# Binding peroxisome biogenesis protein 5, swap by swap

The target is peroxisome biogenesis protein 5 from Chlamydomonadales.

Target sequence: MRAWTNLGISYANLGEYDRSAAFYVRALGLNAAAEHVWGYLRTSLACSGRLELMGAVESKDLAALQTALPLE

Starting antibody Fv, with heavy (HC) and light (LC) chains each numbered sequentially: VH: QVQLVQSGAEVKKPGASVKVSCKASGYTGTDVLIHWVRQAPGQGLEWMGETPMGDGYITYNEKFKGKATMTRDTSTSTAYMELSSLRSEDTAVYYCTIEDFGKMALPYWGQGTLVTVSS VL: DIVMTQTPLSLSVTPGQPASISCRSSQSLVIEDDIIFLEWYLQKPGQSPKLLIYKGSIRESGVPDRFSGSGSGTGFTLKISRVEAEDVGVYYCFQGMDDPLTFGGGTKLEIK

The two are predicted to dock like this:
């Protein structure tokens, strides 16, 4: 959980917001109750312009987010 | 540029409590994570927990749950660690340090706060 | 908990000679085959710890190039190509991958 969240923050600070979001989704896959990580994810998706995914963030649809934001 | 200034040394009797402060300055952004690390006399370094200065959970090393209480005041950029029910084995230097997320490492350390517990 | 085991516990080195410090973790510290959650710190006598190496091999700003870090998976090494008097202190490896975050037991470097 910690490593994935920190990777998300690290890549957000580099301006690589799509990869940042993918790491946050991986972290939430381990603990979907981590409310602050949902907030980080929202911010990175907004910065990347992936506004079509905001509905999934607000409904906490992890499966949809995992499909849309694969690592690689 | 990034600086961490900790509160001064404390001498306490067993059963008392102590609150150590760590004021951070010179950093940018809201995603600042402060860690607490202890070092008993002549011993190694031991991670105690972490406090986000923005949104996020305070995380404790399980060993220190119930002993340590970590808090923060975001308006003054200050983290606090309170140690309760002090015993002689709590005698140590307590460091705060800021994580640099780009490095995923701890490049900035406070000067340390010696807490001495003696009867 | 990820256990970090350092060897040797202490090291006495003639100035100008090389030194090598080993760190082994009980679990892999690598994510995505290339992201390494291993750091090295030096605590000089009477001082706070200072970051030397992060991500297994990257030197922190201001760290001399005689310091190098290597390794992956569960085995890591810090090397000092030519030890100087200012290198005296205790060296710690540290994993930032999983809670609780853990330091190695430390390696004391002395000049003989």
């Amino acid at each position: 959980m910690r490593a994935w969240t920190n990777l998300g923050i690290s890549y957000a600070n580099l301006g690589e917001y799509d990869r940042s979001a993918a790491f946050y989704v991986r972290a939430l896959g381990l603990n979907a109750a981590a409310e602050h990580v949902w907030g980080y994810l929202r911010t990175s998706l907004a910065c990347s312009g992936r506004l079509e995914l905001m509905g999934a963030v607000e409904s906490k649809d992890l499966a949809a987010l995992q499909t849309a934001l694969p690592l690689e | 540029q990034v600086q961490l200034v900790q509160s001064g040394a404390e001498v306490k009797k067993p059963g008392a409590s102590v609150k150590v402060s760590c004021k951070a300055s010179g950093y940018t952004g809201t995603d600042v994570l402060i860690h607490w690390v202890r070092q008993a006399p002549g011993q190694g370094l031991e991670w105690m927990g972490e406090t986000p200065m923005g949104d996020g959970y305070i995380t404790y090393n399980e060993k220190f749950k119930g002993k340590a209480t970590m808090t923060r005041d975001t308006s003054t950029s200050t983290a606090y660690m309170e140690l309760s029910s002090l015993r002689s084995e709590d005698t140590a230097v307590y460091y705060c340090t800021i994580e640099d997320f780009g490095k995923m490492a701890l490049p900035y350390w406070g000067q340390g706060t010696l807490v001495t517990v003696s009867s | 908990d990820i256990v970090m085991t350092q060897t040797p516990l202490s090291l006495s080195v003639t100035p100008g000679q090389p030194a090598s410090i080993s760190c082994r973790s009980s679990q892999s510290l690598v994510i995505e085959d290339d992201i390494i959650f291993l750091e090295w710190y030096l605590q000089k006598p009477g001082q706070s710890p200072k970051l030397l190496i992060y991500k297994g091999s990257i030197r922190e700003s201001g760290v001399p190039d005689r310091f190098s870090g290597s390794g992956s998976g569960t085995g890591f090494t810090l090397k000092i190509s030519r030890v100087e008097a200012e290198d005296v202190g205790v060296y710690y490896c540290f994993q930032g991958m999983d809670d609780p975050l853990t330091f190695g037991g430390g390696t004391k470097l002395e000049i003989k």

Every structure here is computed, and every outcome comes from comparing predictions rather than measurements.

## 1. HC Gly102 and LC Ile31

HC Gly102 grazes target Ser10, and LC Ile31 rests against target Trp4. Say we put serine in place of Gly102 and proline in place of Ile31: gain, loss, or no real change in binding?

The prediction is a loss, so the starting design remains our baseline. The mutant has no reliable modelled pose, and neither swap can be blamed alone.

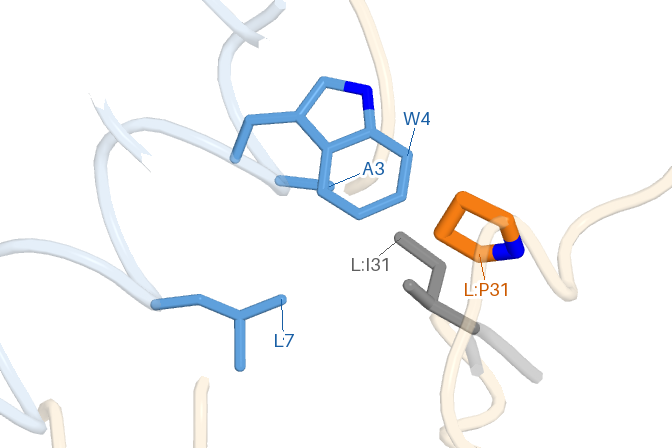
Proline in place of LC Ile31 beside target Ala3, Trp4 and Leu7, with the old side chain gray, the new orange and the target's residues blue. Only one of the repeated predictions is pictured each time, with dashes for its possible hydrogen bonds; the text follows the consensus of the predictions, so the two can differ.

## 2. HC Tyr57 and LC Ile31

HC Tyr57 hydrogen-bonds to the target's Ala33 backbone and lies against its Ala34 and His36. How does lysine in place of Tyr57, with phenylalanine in place of LC Ile31 beside target Trp4, alter recognition?

Predicted recognition worsens, and the baseline stays. No dependable pose emerges to explain why.

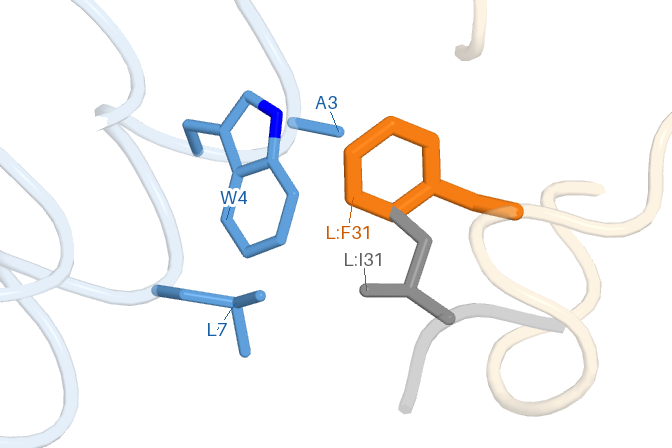
Phenylalanine in place of LC Ile31, with target Ala3, Trp4 and Leu7.

## 3. HC Gly29, HC Asp31 and LC Leu101

HC Gly29 makes no steady contact, HC Asp31 brushes target Ile9 and Tyr40, and LC Leu101 leans on target Arg2. Do tyrosine in place of Gly29, asparagine in place of Asp31 and proline in place of Leu101 make the binder stickier?

Yes, it is predicted to be stickier and becomes the baseline. Tyr29 has no steady contact, Asn31 grazes target Ile9 and Asn13, and Pro101 still meets Arg2. LC Asp99 now lies against Arg2 and forms a salt bridge with it. That charge pairing may explain the gain, though no single swap can claim it.

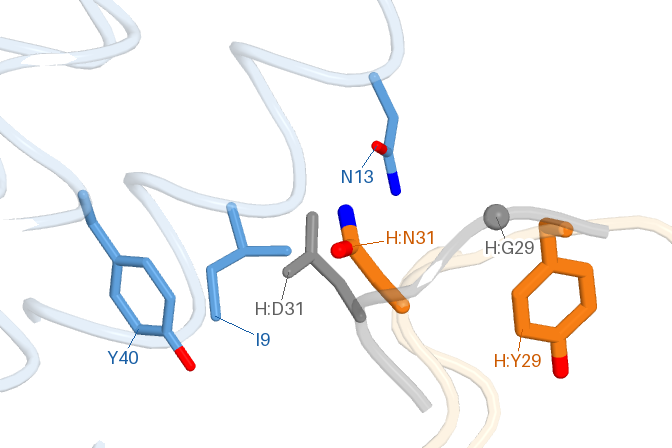
Asparagine in place of HC Asp31 and tyrosine in place of HC Gly29, with target Ile9, Asn13 and Tyr40.

## 4. HC Tyr57 and HC Met104

HC Tyr57 now rests on target His36, and HC Met104 on target Leu7. Is a mutant with lysine in place of Tyr57 and asparagine in place of Met104 predicted to bind more strongly?

No, it appears comparable, and the baseline stands. Lys57 keeps the His36 contact, Asn104 hydrogen-bonds to target Ser10, and the LC Gly96 backbone bonds to target Arg2. These polar contacts may merely offset the hydrophobic packing given up at Leu7.

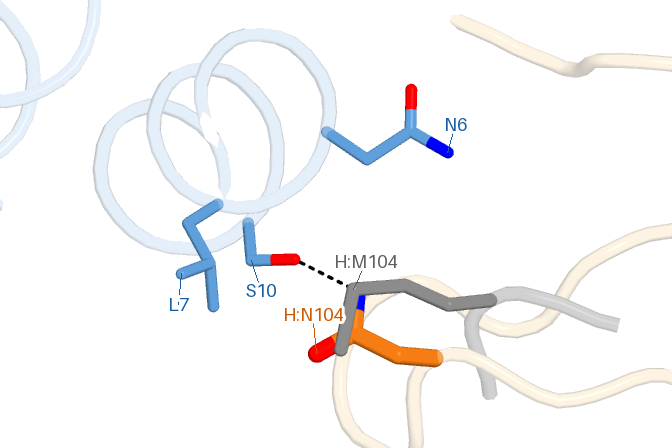
Asparagine in place of HC Met104, with target Asn6, Leu7 and Ser10.

## 5. LC Ile31

LC Ile31 nestles against target Ala3, Trp4 and Leu7. Say we put valine in place of Ile31: gain, loss, or no real change?

No real change is predicted, so isoleucine stays. Valine, one carbon smaller, keeps only the Trp4 contact, suggesting that this ring is the partner that matters most here.

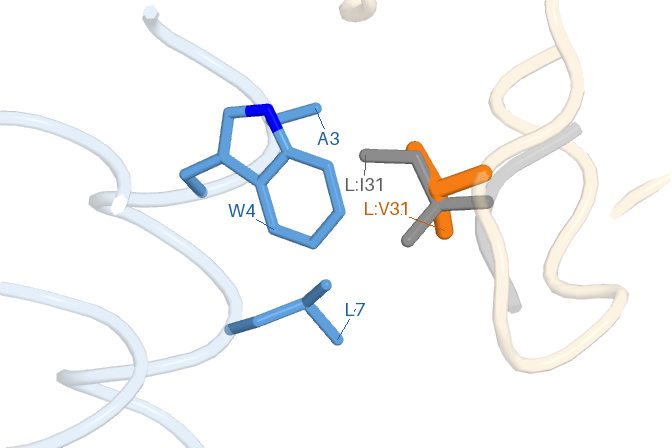
Valine in place of LC Ile31, with target Ala3, Trp4 and Leu7.

## 6. HC Glu50, LC Ile31 and LC Asp99

HC Glu50 and LC Asp99 both form salt bridges with target Arg2, while LC Ile31 covers the target's Trp4 patch. How do tyrosine in place of Glu50, serine in place of Ile31 and arginine in place of Asp99 alter recognition?

Predicted recognition worsens sharply, with no trustworthy pose, and the baseline holds. Removing both acids and adding a positive charge near Arg2 is a plausible cause, although small, polar serine may also suit the hydrophobic patch poorly.

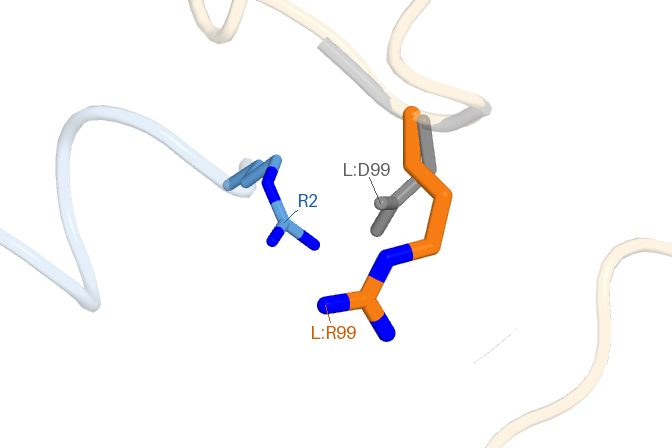
Arginine in place of LC Asp99, laid onto the baseline's pose beside target Arg2.

## 7. HC Tyr57 and LC Gly96

HC Tyr57 contacts target His36, while LC Gly96 skims target Arg2 and Ala3. Do valine in place of Tyr57 and asparagine in place of Gly96 make the binder stickier?

No, it is modelled as about equally sticky, and neither swap is kept. Val57 still meets His36, Asn96 hydrogen-bonds to Arg2, and HC Asp55 gains a backbone hydrogen bond to target Tyr40. Contact with His36 apparently needs no aromatic ring, and extra hydrogen bonds need not bring a net gain.

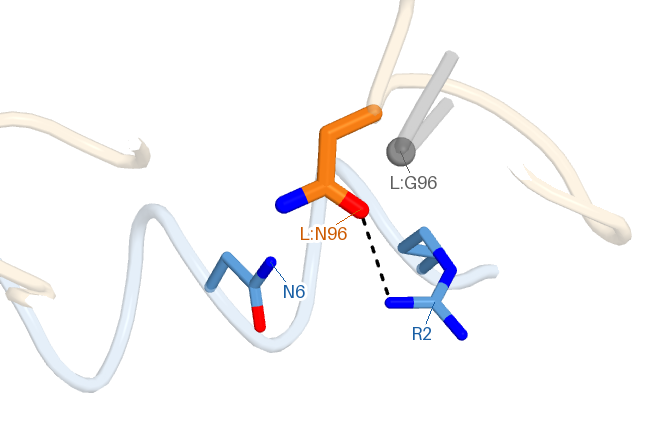
Asparagine in place of LC Gly96, with target Arg2 and Asn6.

## 8. HC Glu50, HC Phe101 and LC Gly96

HC Glu50 pairs with target Arg2, HC Phe101 presses on target Asn6 and Ile9, and LC Gly96 skims target Arg2 and Ala3. Is stronger binding predicted with proline in place of Glu50 and leucine in place of both Phe101 and Gly96?

No, predicted binding is weaker, and the baseline stays. Without a reliable pose the cause is uncertain, but this mutant, like mutant 6, removes an acidic partner of Arg2.

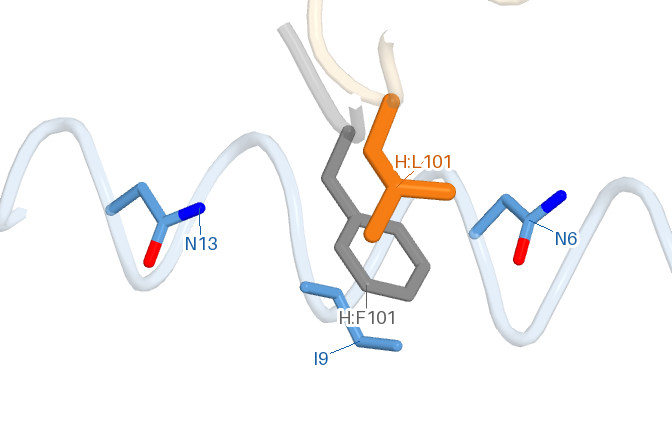
Leucine in place of HC Phe101, with target Asn6, Ile9 and Asn13.

## 9. HC Asp55 and LC Gly96

HC Asp55 just reaches target Tyr40, and LC Gly96 just reaches target Arg2 and Ala3. Say we put glutamate in place of Asp55 and threonine in place of Gly96: gain, loss, or no real change?

The prediction is no real change, leaving the baseline intact. Glu55 makes no steady contact and Thr96 only brushes the same residues, so both seem peripheral.

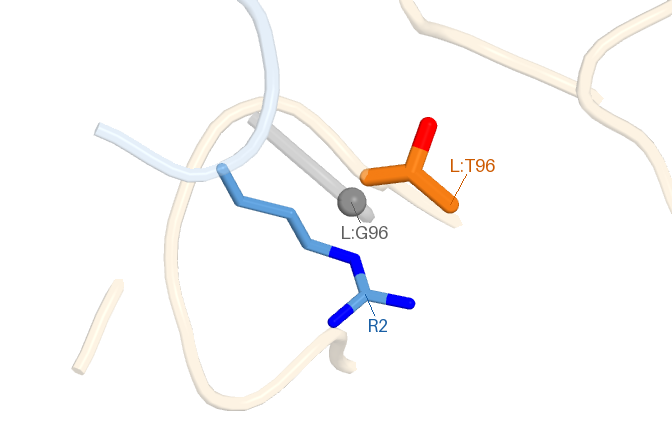
Threonine in place of LC Gly96, with target Arg2.

## 10. HC Gly56, LC Asp99 and LC Pro101

HC Gly56 grazes target Tyr40, while LC Pro101 and the salt-bridging LC Asp99 lie against target Arg2. How do serine in place of Asp99 and aspartate in place of both Gly56 and Pro101 alter recognition?

Modelled recognition worsens, and the baseline remains. No convincing pose appears. Perhaps an acid at LC 101 cannot stand in for Asp99, though the HC swap could also be responsible.

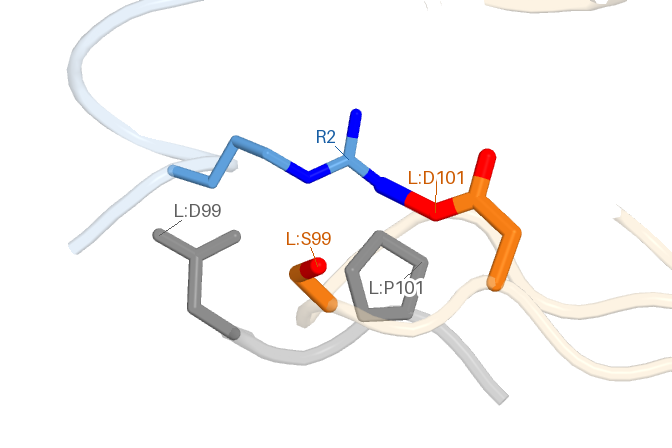
Aspartate in place of LC Pro101 and serine in place of LC Asp99, with target Arg2.

## 11. LC Ile31 and LC Met97

LC Ile31 covers target Ala3, Trp4 and Leu7, and LC Met97 shares a backbone-to-backbone hydrogen bond with Ala3. Do leucine in place of Ile31 and tyrosine in place of Met97 make the binder stickier?

Yes, it is predicted to be stickier, and both swaps join the baseline. Leu31 covers the same patch, and Tyr97 keeps the backbone bond while adding packing against Ala3, although LC Phe37 loses its Leu7 contact. A snugger fit around Ala3 may be the reason, but the swaps are not tested separately.

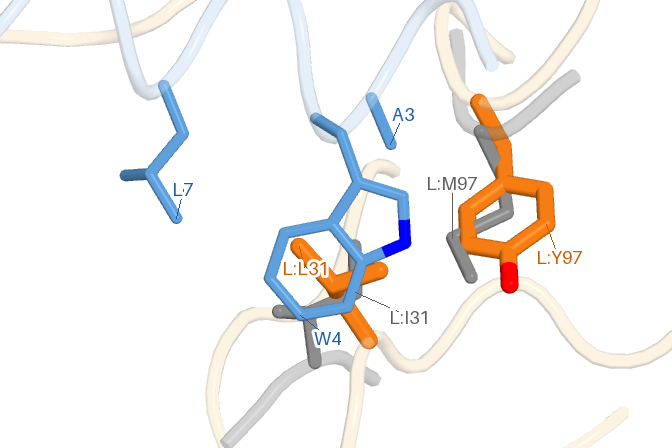
Leucine in place of LC Ile31 and tyrosine in place of LC Met97, with target Ala3, Trp4 and Leu7.

## 12. LC Tyr97 and LC Asp98

LC Tyr97 holds target Ala3, and LC Asp98 brushes target Met1 and Arg2. Is a mutant with threonine in place of Tyr97 and asparagine in place of Asp98 predicted to bind more strongly?

No, predicted binding is far weaker, and the baseline stands. The pose is unresolved, but losing the ring beside Ala3, a negative charge near Arg2, or both could account for it.

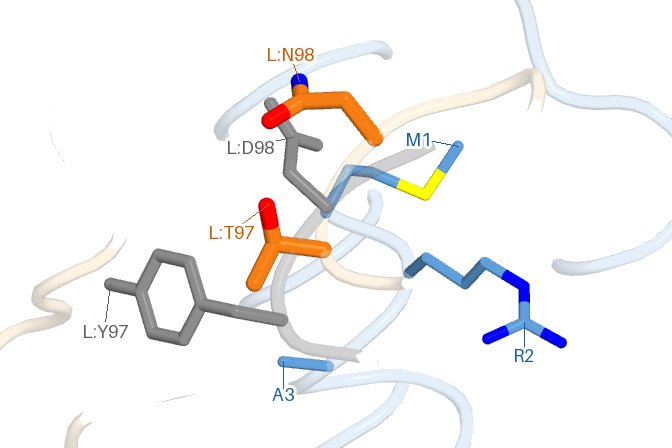
Threonine in place of LC Tyr97 and asparagine in place of LC Asp98, with target Met1, Arg2 and Ala3.

## 13. HC Glu99

HC Glu99 hydrogen-bonds to target Asn6, though its initial salt bridge to target Arg2 is gone. Say we put asparagine in place of Glu99: gain, loss, or no real change?

A gain is predicted, and this mutant becomes the baseline. Asn99 has no steady target contact, so contacts do not explain it. One possibility is that burying a charge without a partner costs more than the hydrogen bond repays.

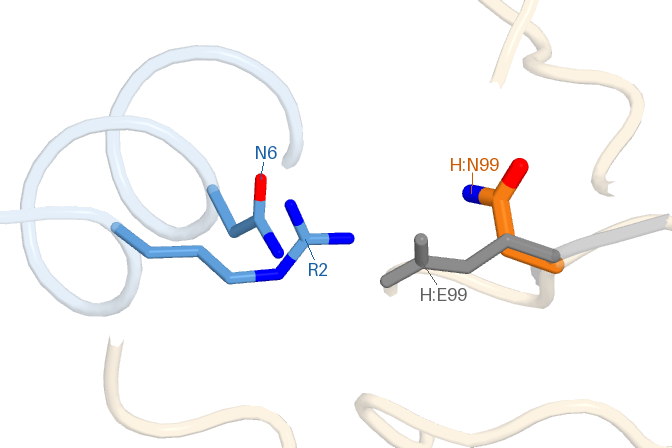
Asparagine in place of HC Glu99, with target Arg2 and Asn6.

## 14. HC Tyr29 and HC Leu33

HC Tyr29 by now rests on target Asn13, while HC Leu33 hardly reaches target Tyr40. How do serine in place of Tyr29 and tyrosine in place of Leu33 alter recognition?

Predicted recognition improves, and both swaps enter the baseline. Ser29 only grazes Asn13, but Tyr33 lies against target Ile9 and hydrogen-bonds to Tyr40, which also gains a bond from the HC Tyr57 backbone. A ring tipped with a hydroxyl plausibly suits this mixed surface, though its contribution is not isolated.

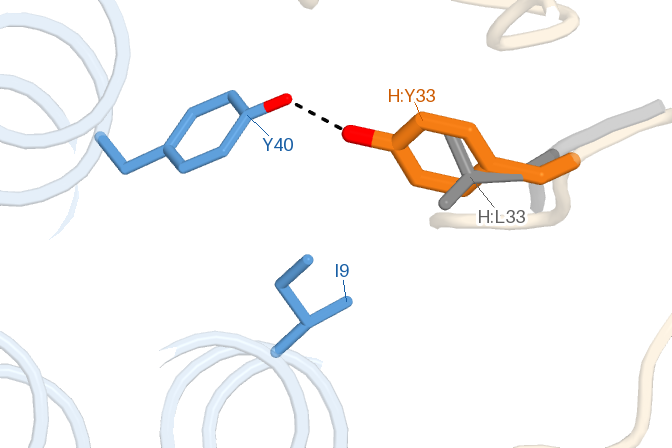
Tyrosine in place of HC Leu33, with target Ile9 and Tyr40.

## 15. HC Tyr57 and LC Leu31

HC Tyr57 engages target His36 and Tyr40, and LC Leu31 covers target Ala3, Trp4 and Leu7. Does glycine in place of both make the binder stickier?

No, it is modelled as less sticky, and the baseline holds. Gly57 only skims its partners, and Gly31 has no steady contact. HC Asn31, HC Tyr33 and LC Ile35 also lose contacts with target Asn13, Ile9 and Leu7, respectively. LC Glu32 now reaches target Phe23, and LC Asp33 bonds to target Tyr11 and Arg19, suggesting a shifted fit that cannot repay the lost packing.

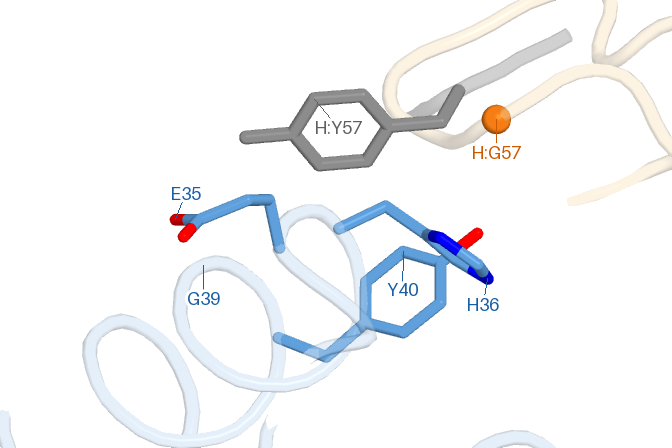
Glycine in place of HC Tyr57, with target Glu35, His36, Gly39 and Tyr40.

## What this target wants

The best design overall is mutant 14: VH: QVQLVQSGAEVKKPGASVKVSCKASGYTSTNVYIHWVRQAPGQGLEWMGETPMGDGYITYNEKFKGKATMTRDTSTSTAYMELSSLRSEDTAVYYCTINDFGKMALPYWGQGTLVTVSS VL: DIVMTQTPLSLSVTPGQPASISCRSSQSLVLEDDIIFLEWYLQKPGQSPKLLIYKGSIRESGVPDRFSGSGSGTGFTLKISRVEAEDVGVYYCFQGYDDPPTFGGGTKLEIK

It differs from the start by HC Ser29, Asn31, Tyr33 and Asn99, and LC Leu31, Tyr97 and Pro101. Its predicted binding is far better, with moderate confidence in the modelled interface.

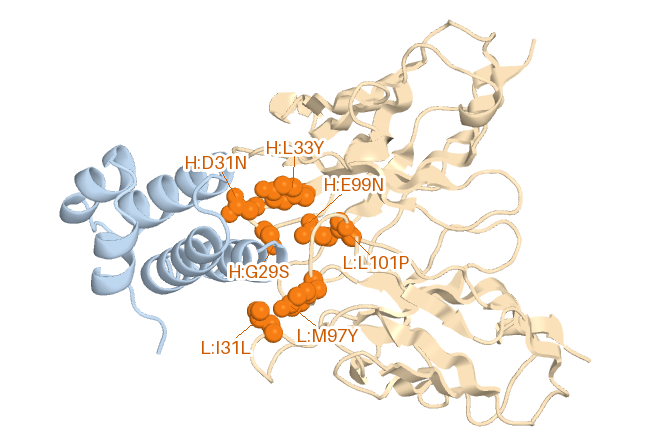
The final complex, with the target pale blue, the binder pale orange and side chains that differ from the start as orange spheres.

The predictions favor acids at HC 50 and LC 99 for target Arg2, with LC Pro101 alongside, but neutral asparagine over glutamate at HC 99. They favor an aliphatic side chain at LC 31 for target Ala3, Trp4 and Leu7, and tyrosine at LC 97 against Ala3. Aromatic HC Phe101 and Tyr33 cover target Ile9, the latter also bonding to target Tyr40, while polar HC Asn31 meets target Asn13.

HC 57 and LC 96 appear more tolerant. Judging from combined swaps, the predictions disfavor removing the acids paired with Arg2, giving up LC Tyr97 and Asp98 together, or putting glycine, serine, proline or phenylalanine at LC 31.